The binder covers a largely helical surface of a putative bacterial transcriptional regulator of the MerR family, where hydrophobic side chains lie beside a cluster of lysines. The binder is a nanobody (VHH). All structures and binding outcomes here are predictions from a modeled interface, not measurements.

Target sequence: MRLSSDEYMQISDLAKALHITTRTIRLYEQMGLVEPPKRTEGGIRVYENSDIKRFKFVLKLKALGLSLQEMKELAELYTREQLPEKIMPRLIELLDSHLNNIRKRTAQLQSLEKDIAEYKQKILDYYNLSS

Starting nanobody: EVQLVESGGGLVQPGRSLTLSCAASGFTVRRAYMGWYRQAPGKQRELVAAIIGTFTKYADSVKGRFTISRDNAKNSIYLQMNSLRPEDTALYYCALVDFLDLFTDPEPDFYWGQGTQVTVSS

Here is the predicted structure of the unmutated complex.
């Protein structure tokens, strides 16, 4: 979703746009994953297009399975720099690490699947011979 | 509002060189994926060269002949086109999208310039 430069939204509208709860928005603010929002004179949180992009970035990292600490590191880097050459190398390094771990787990699960299938067949063979 | 203005096109003889420029306003080119695309009559628009951060990418047909660069101070990108061939004749477009939209949006909206014509003929 893209907002014009003059559009602001309140927390409930942001929650709808991101498909998350207002509690999650507040939690991410408290955890330092996103910057504190601007406020009206009456103290009401207001969000602008750059906040939406920041939340989308953090939510993408979570969906890809990055840890909270990895998300905090990248969120701080995003806040300071917002430059591809600063963010991309570290993000690629973290994604490569996660891919390697997933590939190892997949190989382990494939080996286990084979073991279970072989054991199941041995049990079936005994059952058929005993019956 | 993001605006892209291309310049530097023209009519040139085969083997000659041209430099295309794209000046951006409304967004910092250093934070963008930017690219040069071209469209010849009757053909689909195709990527020629792209730049994001320190990374560049080129179409096979232009590797070794074309060079993309970025000048952050002028908020501009360039395409140096050497050893031009008649098949390079096309309308050349500059394109821009926020780097983070590429990461987070499955169908990001690109901003486009109006294009600059390059004609290579003897």

Numbering runs sequentially along each chain, not by an antibody scheme. At the start, CDR1 rests on target Gln82 and Leu83, and CDR2 on target Pro84, Glu85 and Met88. CDR3 does the rest: Phe99, Leu100 and Phe103 cover hydrophobic surface, Asp98 and Asp101 pair with target Lys53, Thr104 meets target Lys56, and Tyr111 hydrogen-bonds to target Arg2. Each mutant is compared with the parent, the best design so far, and replaces it only if predicted to bind better.

What happens with T104S and D109S in CDR3?

Prediction: The mutant is far less likely to bind, by the model. In the parent, Thr104 rests against target Lys56, while Asp109 only grazes target Arg2. The serines remove a methyl group and a charge, but the mutant cannot be placed reliably, so neither loss can be singled out.

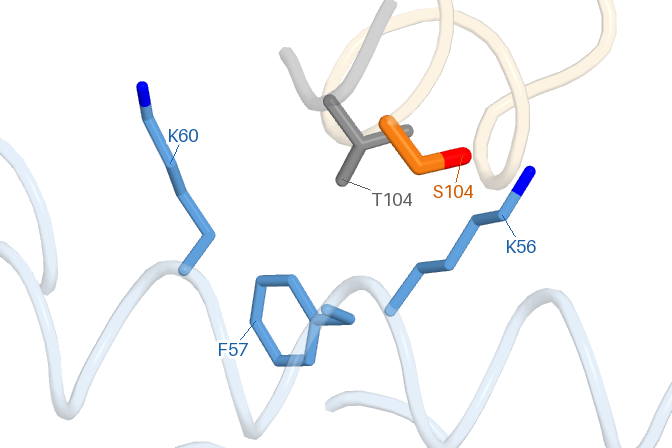
T104S near target Lys56, Phe57 and Lys60, with the old side chain gray, the new one orange and target residues blue. These views use one predicted model apiece and draw its polar contacts as dashes; the text goes by what most predictions agree on, which may be fewer bonds.

How do F103L and E107N affect the design?

Prediction: The pair is expected to enhance affinity, and this mutant becomes the parent. Phe103 contacts target Phe57, Lys60, Leu61, Leu64 and Leu91, whereas the smaller leucine keeps only Phe57. Binder position 107 has no lasting contact before or after. The contacts do not explain the gain.

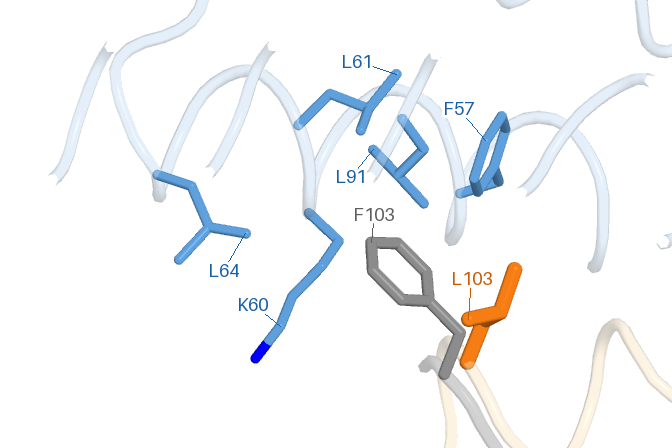
F103L beside target Phe57, Lys60, Leu61, Leu64 and Leu91.

What about R30F in CDR1 with G53L in CDR2?

Prediction: Predicted affinity decreases sharply. The parent's Arg30 lies on target Leu83 and forms a salt bridge with Glu85, while binder Gly53 skims target Pro84 and Glu85. A leucine may not fit where glycine does, though there is no dependable pose to check.

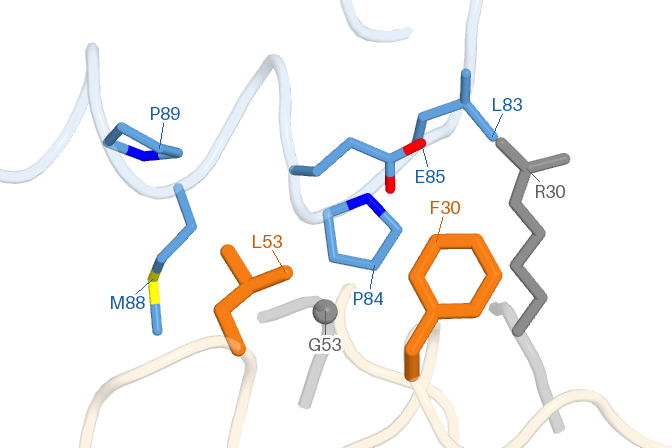
G53L and R30F around target Leu83, Pro84 and Glu85.

What do D98N, L100F and D105E do together?

Prediction: Predicted affinity is about unchanged, so the parent stays. Neutral Asn98 loses the salt bridge to target Lys53, while the longer Glu105 gains one to target Lys56. Phe100 keeps target Tyr78 and trades Lys53 for Glu81 and Ile87. Binder Arg31 and Leu103 also pick up contacts, so gains and losses may cancel.

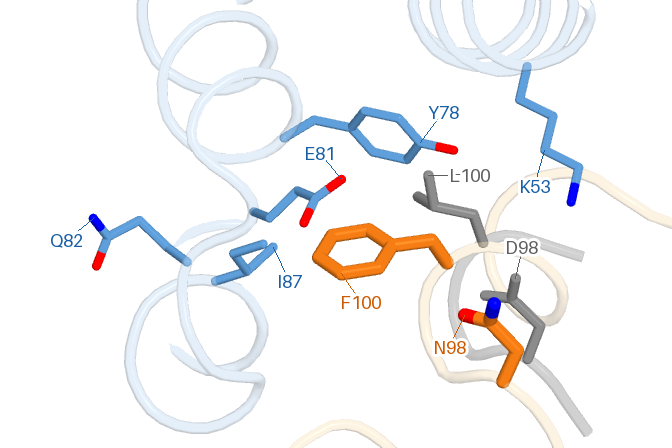
L100F and D98N with target Lys53, Tyr78, Glu81 and Ile87.

How does a mutant with T54R and D101W fare?

Prediction: It is predicted to bind worse. In CDR2, position 54 only brushes target Glu85 with either side chain. In CDR3, Trp101 lies against target Lys53 and Lys56 but cannot make the aspartate's salt bridge to Lys53, which suggests that charge suits this spot more than bulk.

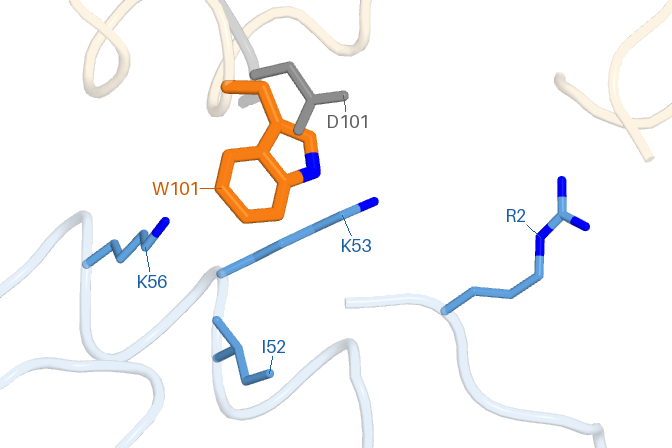
D101W near target Arg2, Lys53 and Lys56.

What if R30L and F99L introduce two leucines?

Prediction: The combination is computed to be roughly neutral and is not kept. Leu30 holds on to target Leu83 without the bridge to Glu85. Leu99 retains target Pro84 and Met88 but not Ile87. Elsewhere, binder Leu100 gains target Arg54, and binder Phe55 leaves target Met88. The Arg30 salt bridge appears dispensable here.

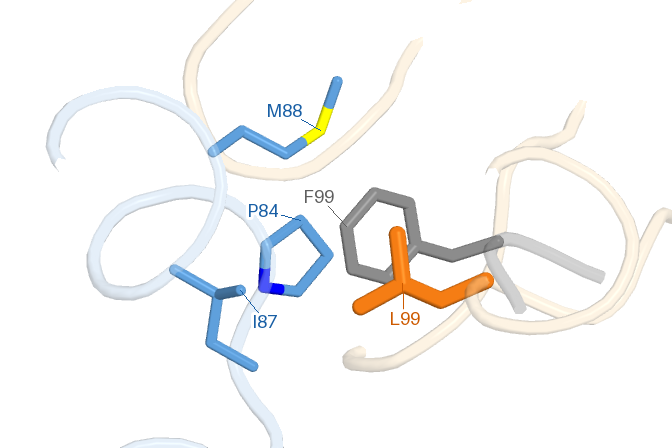
F99L beside target Pro84, Ile87 and Met88.

What follows from I52R, F99Y and L100I?

Prediction: These mutations are computed to be strongly unfavorable, and no trustworthy pose emerges. In the parent, binder Ile52 and Phe99 share target Pro84 and Met88, and Leu100 touches target Lys53 and Tyr78. A charge and a hydroxyl may be costly on this nonpolar patch, although the altered branching at 100 could also matter.

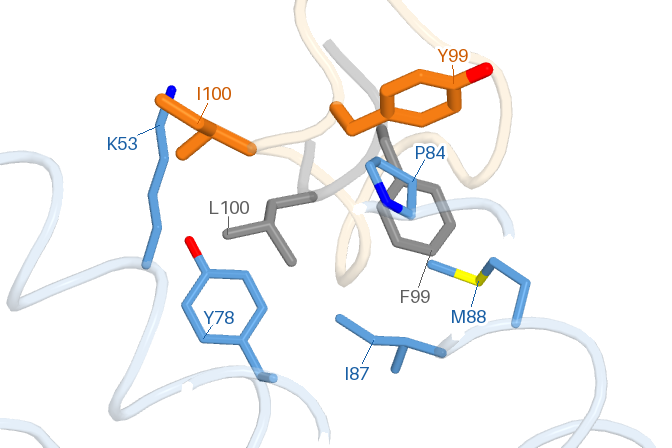
L100I and F99Y among target Lys53, Tyr78, Pro84, Ile87 and Met88.

How do R31Y, F99V and L103M compare with the parent?

Prediction: The mutant is less likely to bind, by the model. Short Val99 gives up the ring's packing on target Pro84, Ile87 and Met88. Tyr31 reaches target Arg80 and Glu81, and Met103 adds target Leu83 and Met88 to Phe57. Binder Arg30, Phe55 and Leu100 all lose packing while new salt bridges form, suggesting a shift to a poorer hydrophobic fit.

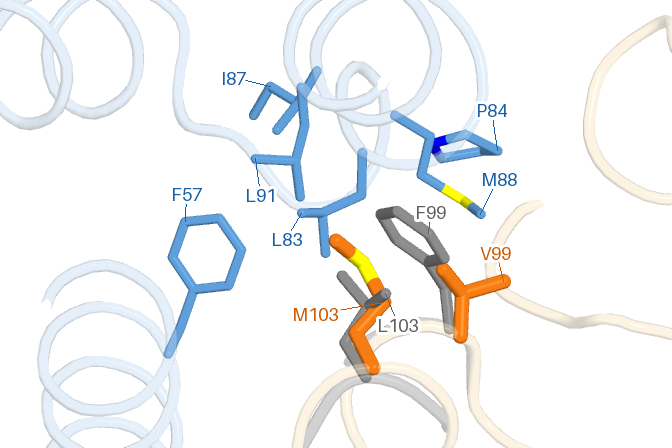
L103M and F99V with target Phe57, Leu83, Pro84, Ile87 and Met88.

What is the effect of R31S with T104Q?

Prediction: They are expected to reduce affinity. Ser31, like the arginine, makes only glancing contact around target Gln82 and Pro84, and Gln104 meets target Lys56 as threonine does. Such similar contacts leave the decline unexplained.

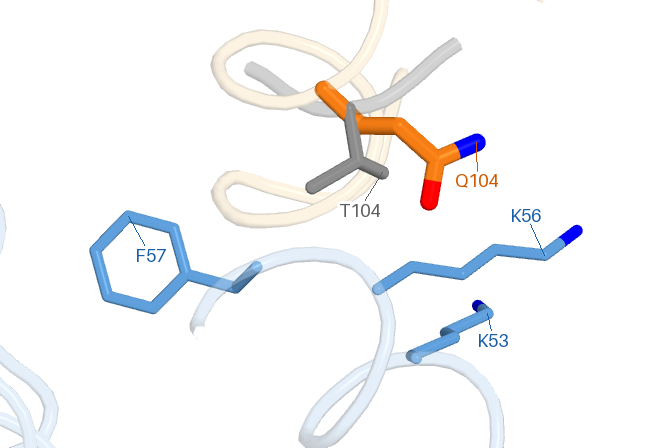
T104Q near target Lys53, Lys56 and Phe57.

Where do R30K and D98N lead?

Prediction: Predicted affinity decreases. Lys30 stays on target Leu83 but, despite its charge, does not pair with Glu85, and Asn98 loses the bridge to target Lys53. Each bridge is also missing from an earlier neutral mutant, so the cost may come from losing both, or from lacking compensating contacts.

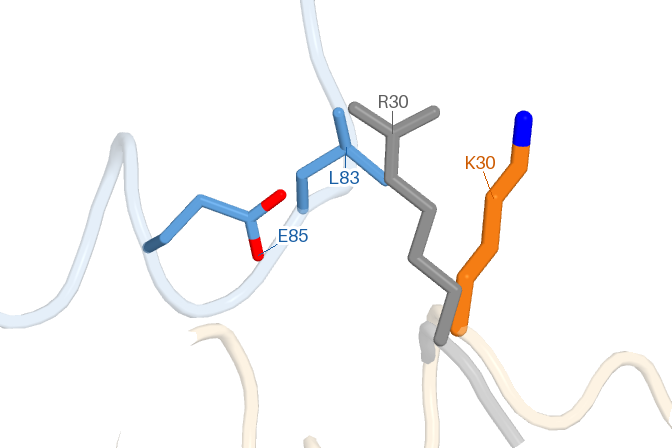
R30K beside target Leu83 and Glu85.

And R30S combined with F55Y?

Prediction: The mutant is predicted to bind about as well as the parent, which is retained. Ser30 keeps only faint contact with target Leu83, Pro84 and Glu85. In CDR2, Tyr55 still covers target Met88 but no longer Pro89. Neither Arg30 nor the Pro89 contact seems essential.

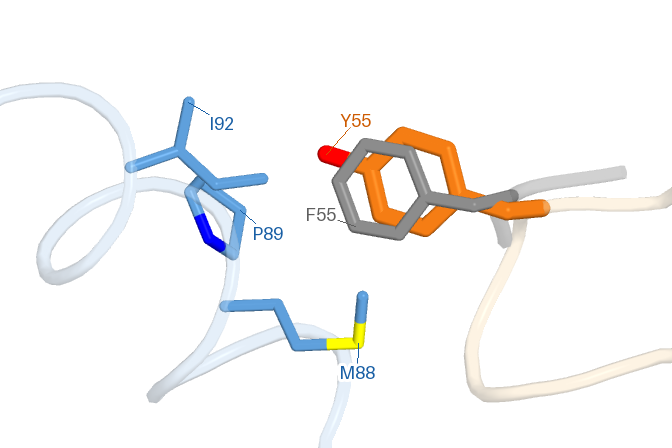
F55Y near target Met88, Pro89 and Ile92.

What do L100G and T104D mean for CDR3?

Prediction: The mutant is predicted to bind far worse, and its position on the target is uncertain. Glycine removes the side chain that lies on target Lys53 and Tyr78 and may loosen the loop. Aspartate replaces the threonine on target Lys56, and any attraction to that lysine appears insufficient to rescue the pair.

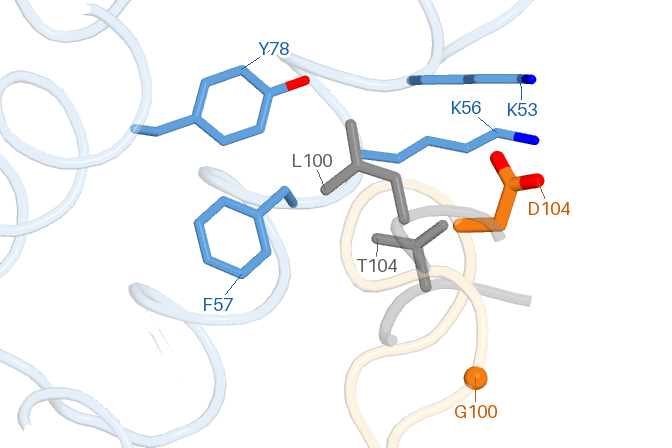
T104D and L100G with target Lys53, Lys56, Phe57 and Tyr78.

How does the design respond to R30Y, D101Q and D109Y?

Prediction: The trio is expected to reduce affinity greatly. It removes the charges that link Arg30 to target Glu85 and Asp101 to target Lys53, while Asp109 has no stable contact in this parent. Since Arg30 is replaceable in other mutants, Asp101 is a plausible cause, but without a reliable pose the new tyrosines cannot be excluded.

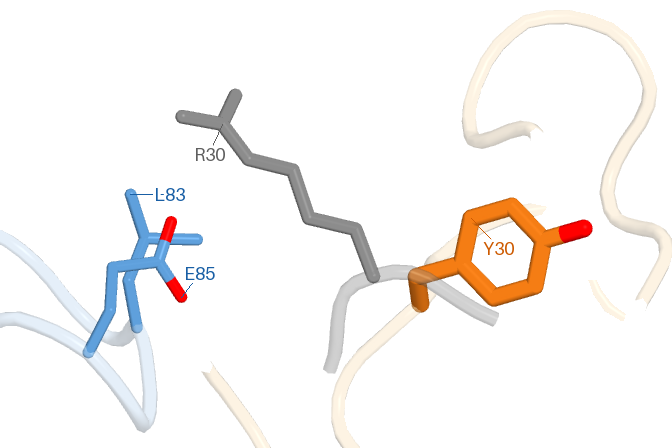
R30Y near target Leu83 and Glu85, with the mutant laid onto the parent's pose.

What comes of R31Y and F55L?

Prediction: The pair is computed to be unfavorable. Tyr31 settles on target Leu83, which the arginine only skims, but neighboring Arg30 loses its bridge to target Glu85. Leu55 scarcely reaches target Met88, where phenylalanine covers Met88 and Pro89. Either mutation could be responsible.

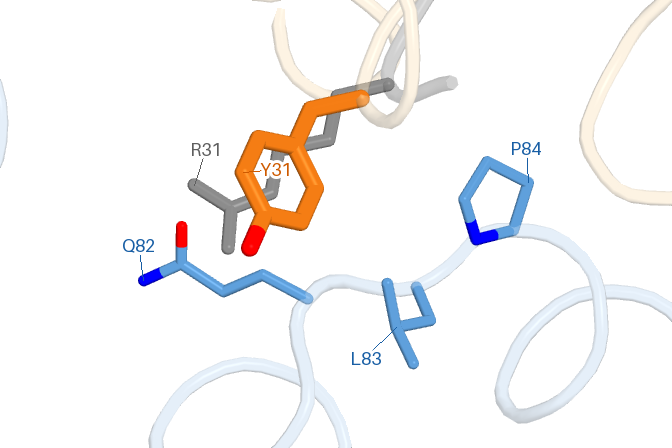
R31Y beside target Gln82, Leu83 and Pro84.

What if F55M and F99M exchange two rings for methionines?

Prediction: Predicted affinity increases, and both mutations pass into the new parent. Met99 keeps target Pro84, Ile87 and Met88 and adds Tyr78, perhaps because its flexible nonpolar chain adapts to the patch. Met55 lets go of target Met88 and Pro89, while binder Asp101 adds packing against target Lys53. The two contributions cannot be separated.

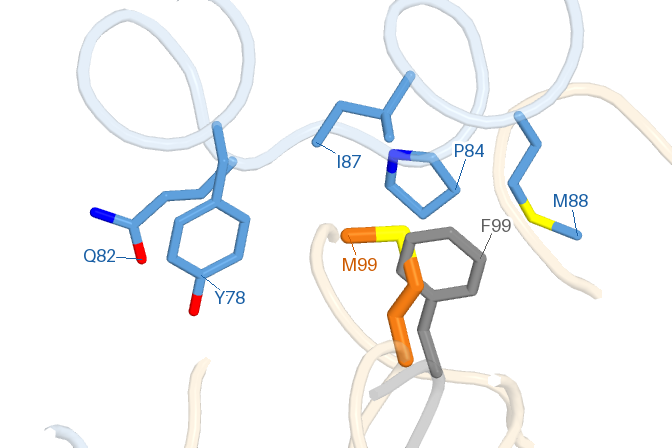
F99M among target Tyr78, Pro84, Ile87 and Met88.

How do T54G, M99F and L102A play out?

Prediction: This mutant is more likely to bind, by the model, and takes over as parent. The restored Phe99 spans target Tyr78, Gln82, Leu83, Pro84 and Ile87. Gly54 drops the threonine's contact with target Glu85, and position 102 still has no steady partner. Binder Met55 and Leu103 now meet target Met88, with Leu103 leaving target Phe57 and Leu91, and Asp109 reaches target Arg2. The smaller side chains may let the loops reseat.

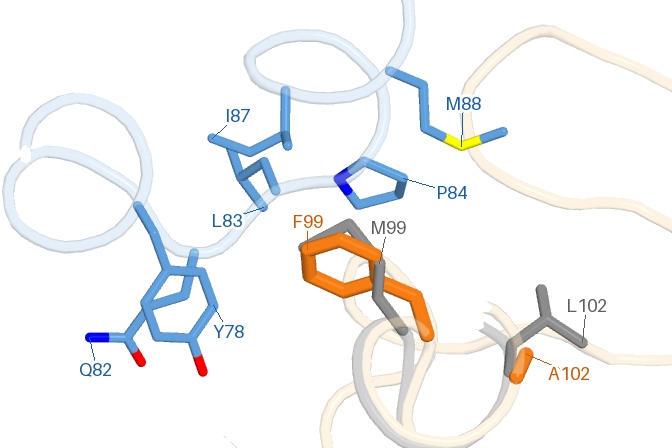
M99F and L102A with target Tyr78, Gln82, Leu83, Pro84 and Ile87.

What do the two valines of R30V and G53V do?

Prediction: They are computed to be highly unfavorable. Val30 keeps target Leu83 but loses the bridge to Glu85. Val53 presses on target Pro84 and Glu85, which glycine only skims. Binder Phe99 loses target Gln82, and Thor104 gains target Lys60. As position 30 tolerates leucine and serine in other mutants, crowding at 53 is the likelier explanation.

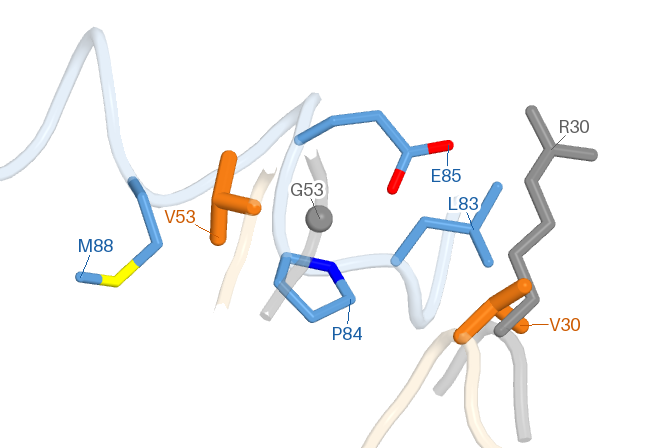
R30V and G53V around target Leu83, Pro84, Glu85 and Met88.

What results from D98Y, L100G and D101Y?

Prediction: The mutant is predicted to bind much worse, with no convincing placement. In the parent, both aspartates form salt bridges with target Lys53, and Leu100 lies against target Lys53, Phe57 and Tyr78. The mutations probably strip away charge pairing and hydrophobic packing at once.

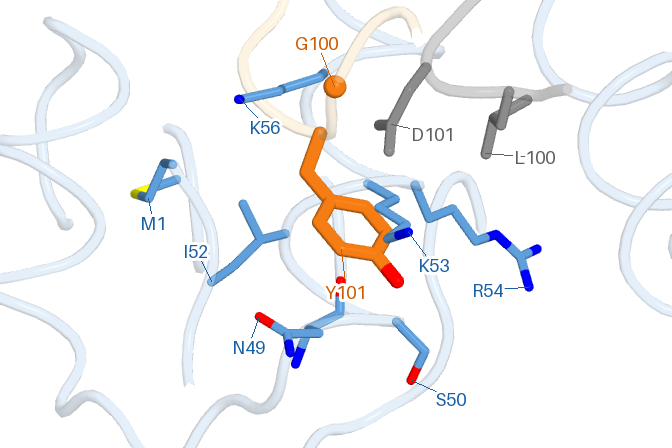
L100G and D101Y near target Lys53, Arg54 and Lys56, with the mutant laid onto the parent's pose.

The best design overall carries T54G, F55M, L102A, F103L and E107N, with position 99 back at phenylalanine. It is predicted to bind far better than the start, and its modeled interface is moderately confident.

Final nanobody: EVQLVESGGGLVQPGRSLTLSCAASGFTVRRAYMGWYRQAPGKQRELVAAIIGGMTKYADSVKGRFTISRDNAKNSIYLQMNSLRPEDTALYYCALVDFLDALTDPNPDFYWGQGTQVTVSS

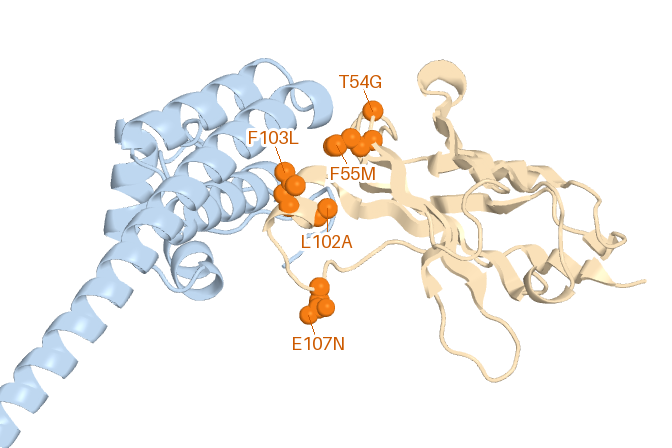
The final complex, with the target pale blue, the binder pale orange and side chains that differ from the start as orange spheres.

The predictions favor a binder that covers target Tyr78, Pro84, Ile87 and Met88 with nonpolar side chains. Binder position 99 suits phenylalanine or methionine and tolerates leucine, position 100 suits leucine and tolerates phenylalanine, and Ile52, Met55 and Leu103 gather around target Met88. On the basic side, the predictions favor aspartates at 101 and, less clearly, 98 facing target Lys53, with Thr104 against target Lys56 and Phe57, and Asp109 and Tyr111 at target Arg2. In CDR1, Arg30 pairs with target Glu85 but appears replaceable, whereas every mutant lacking Arg31 is predicted to bind worse despite that residue's light contacts.

The predictions disfavor bulk at binder Gly53, glycine at 100, loss of the charge at 101 and replacement of Thr104. Arginine at 52 and valine or tyrosine at 99 also appear only in mutants computed to be unfavorable. Because every mutant combines mutations, each of these preferences remains an inference.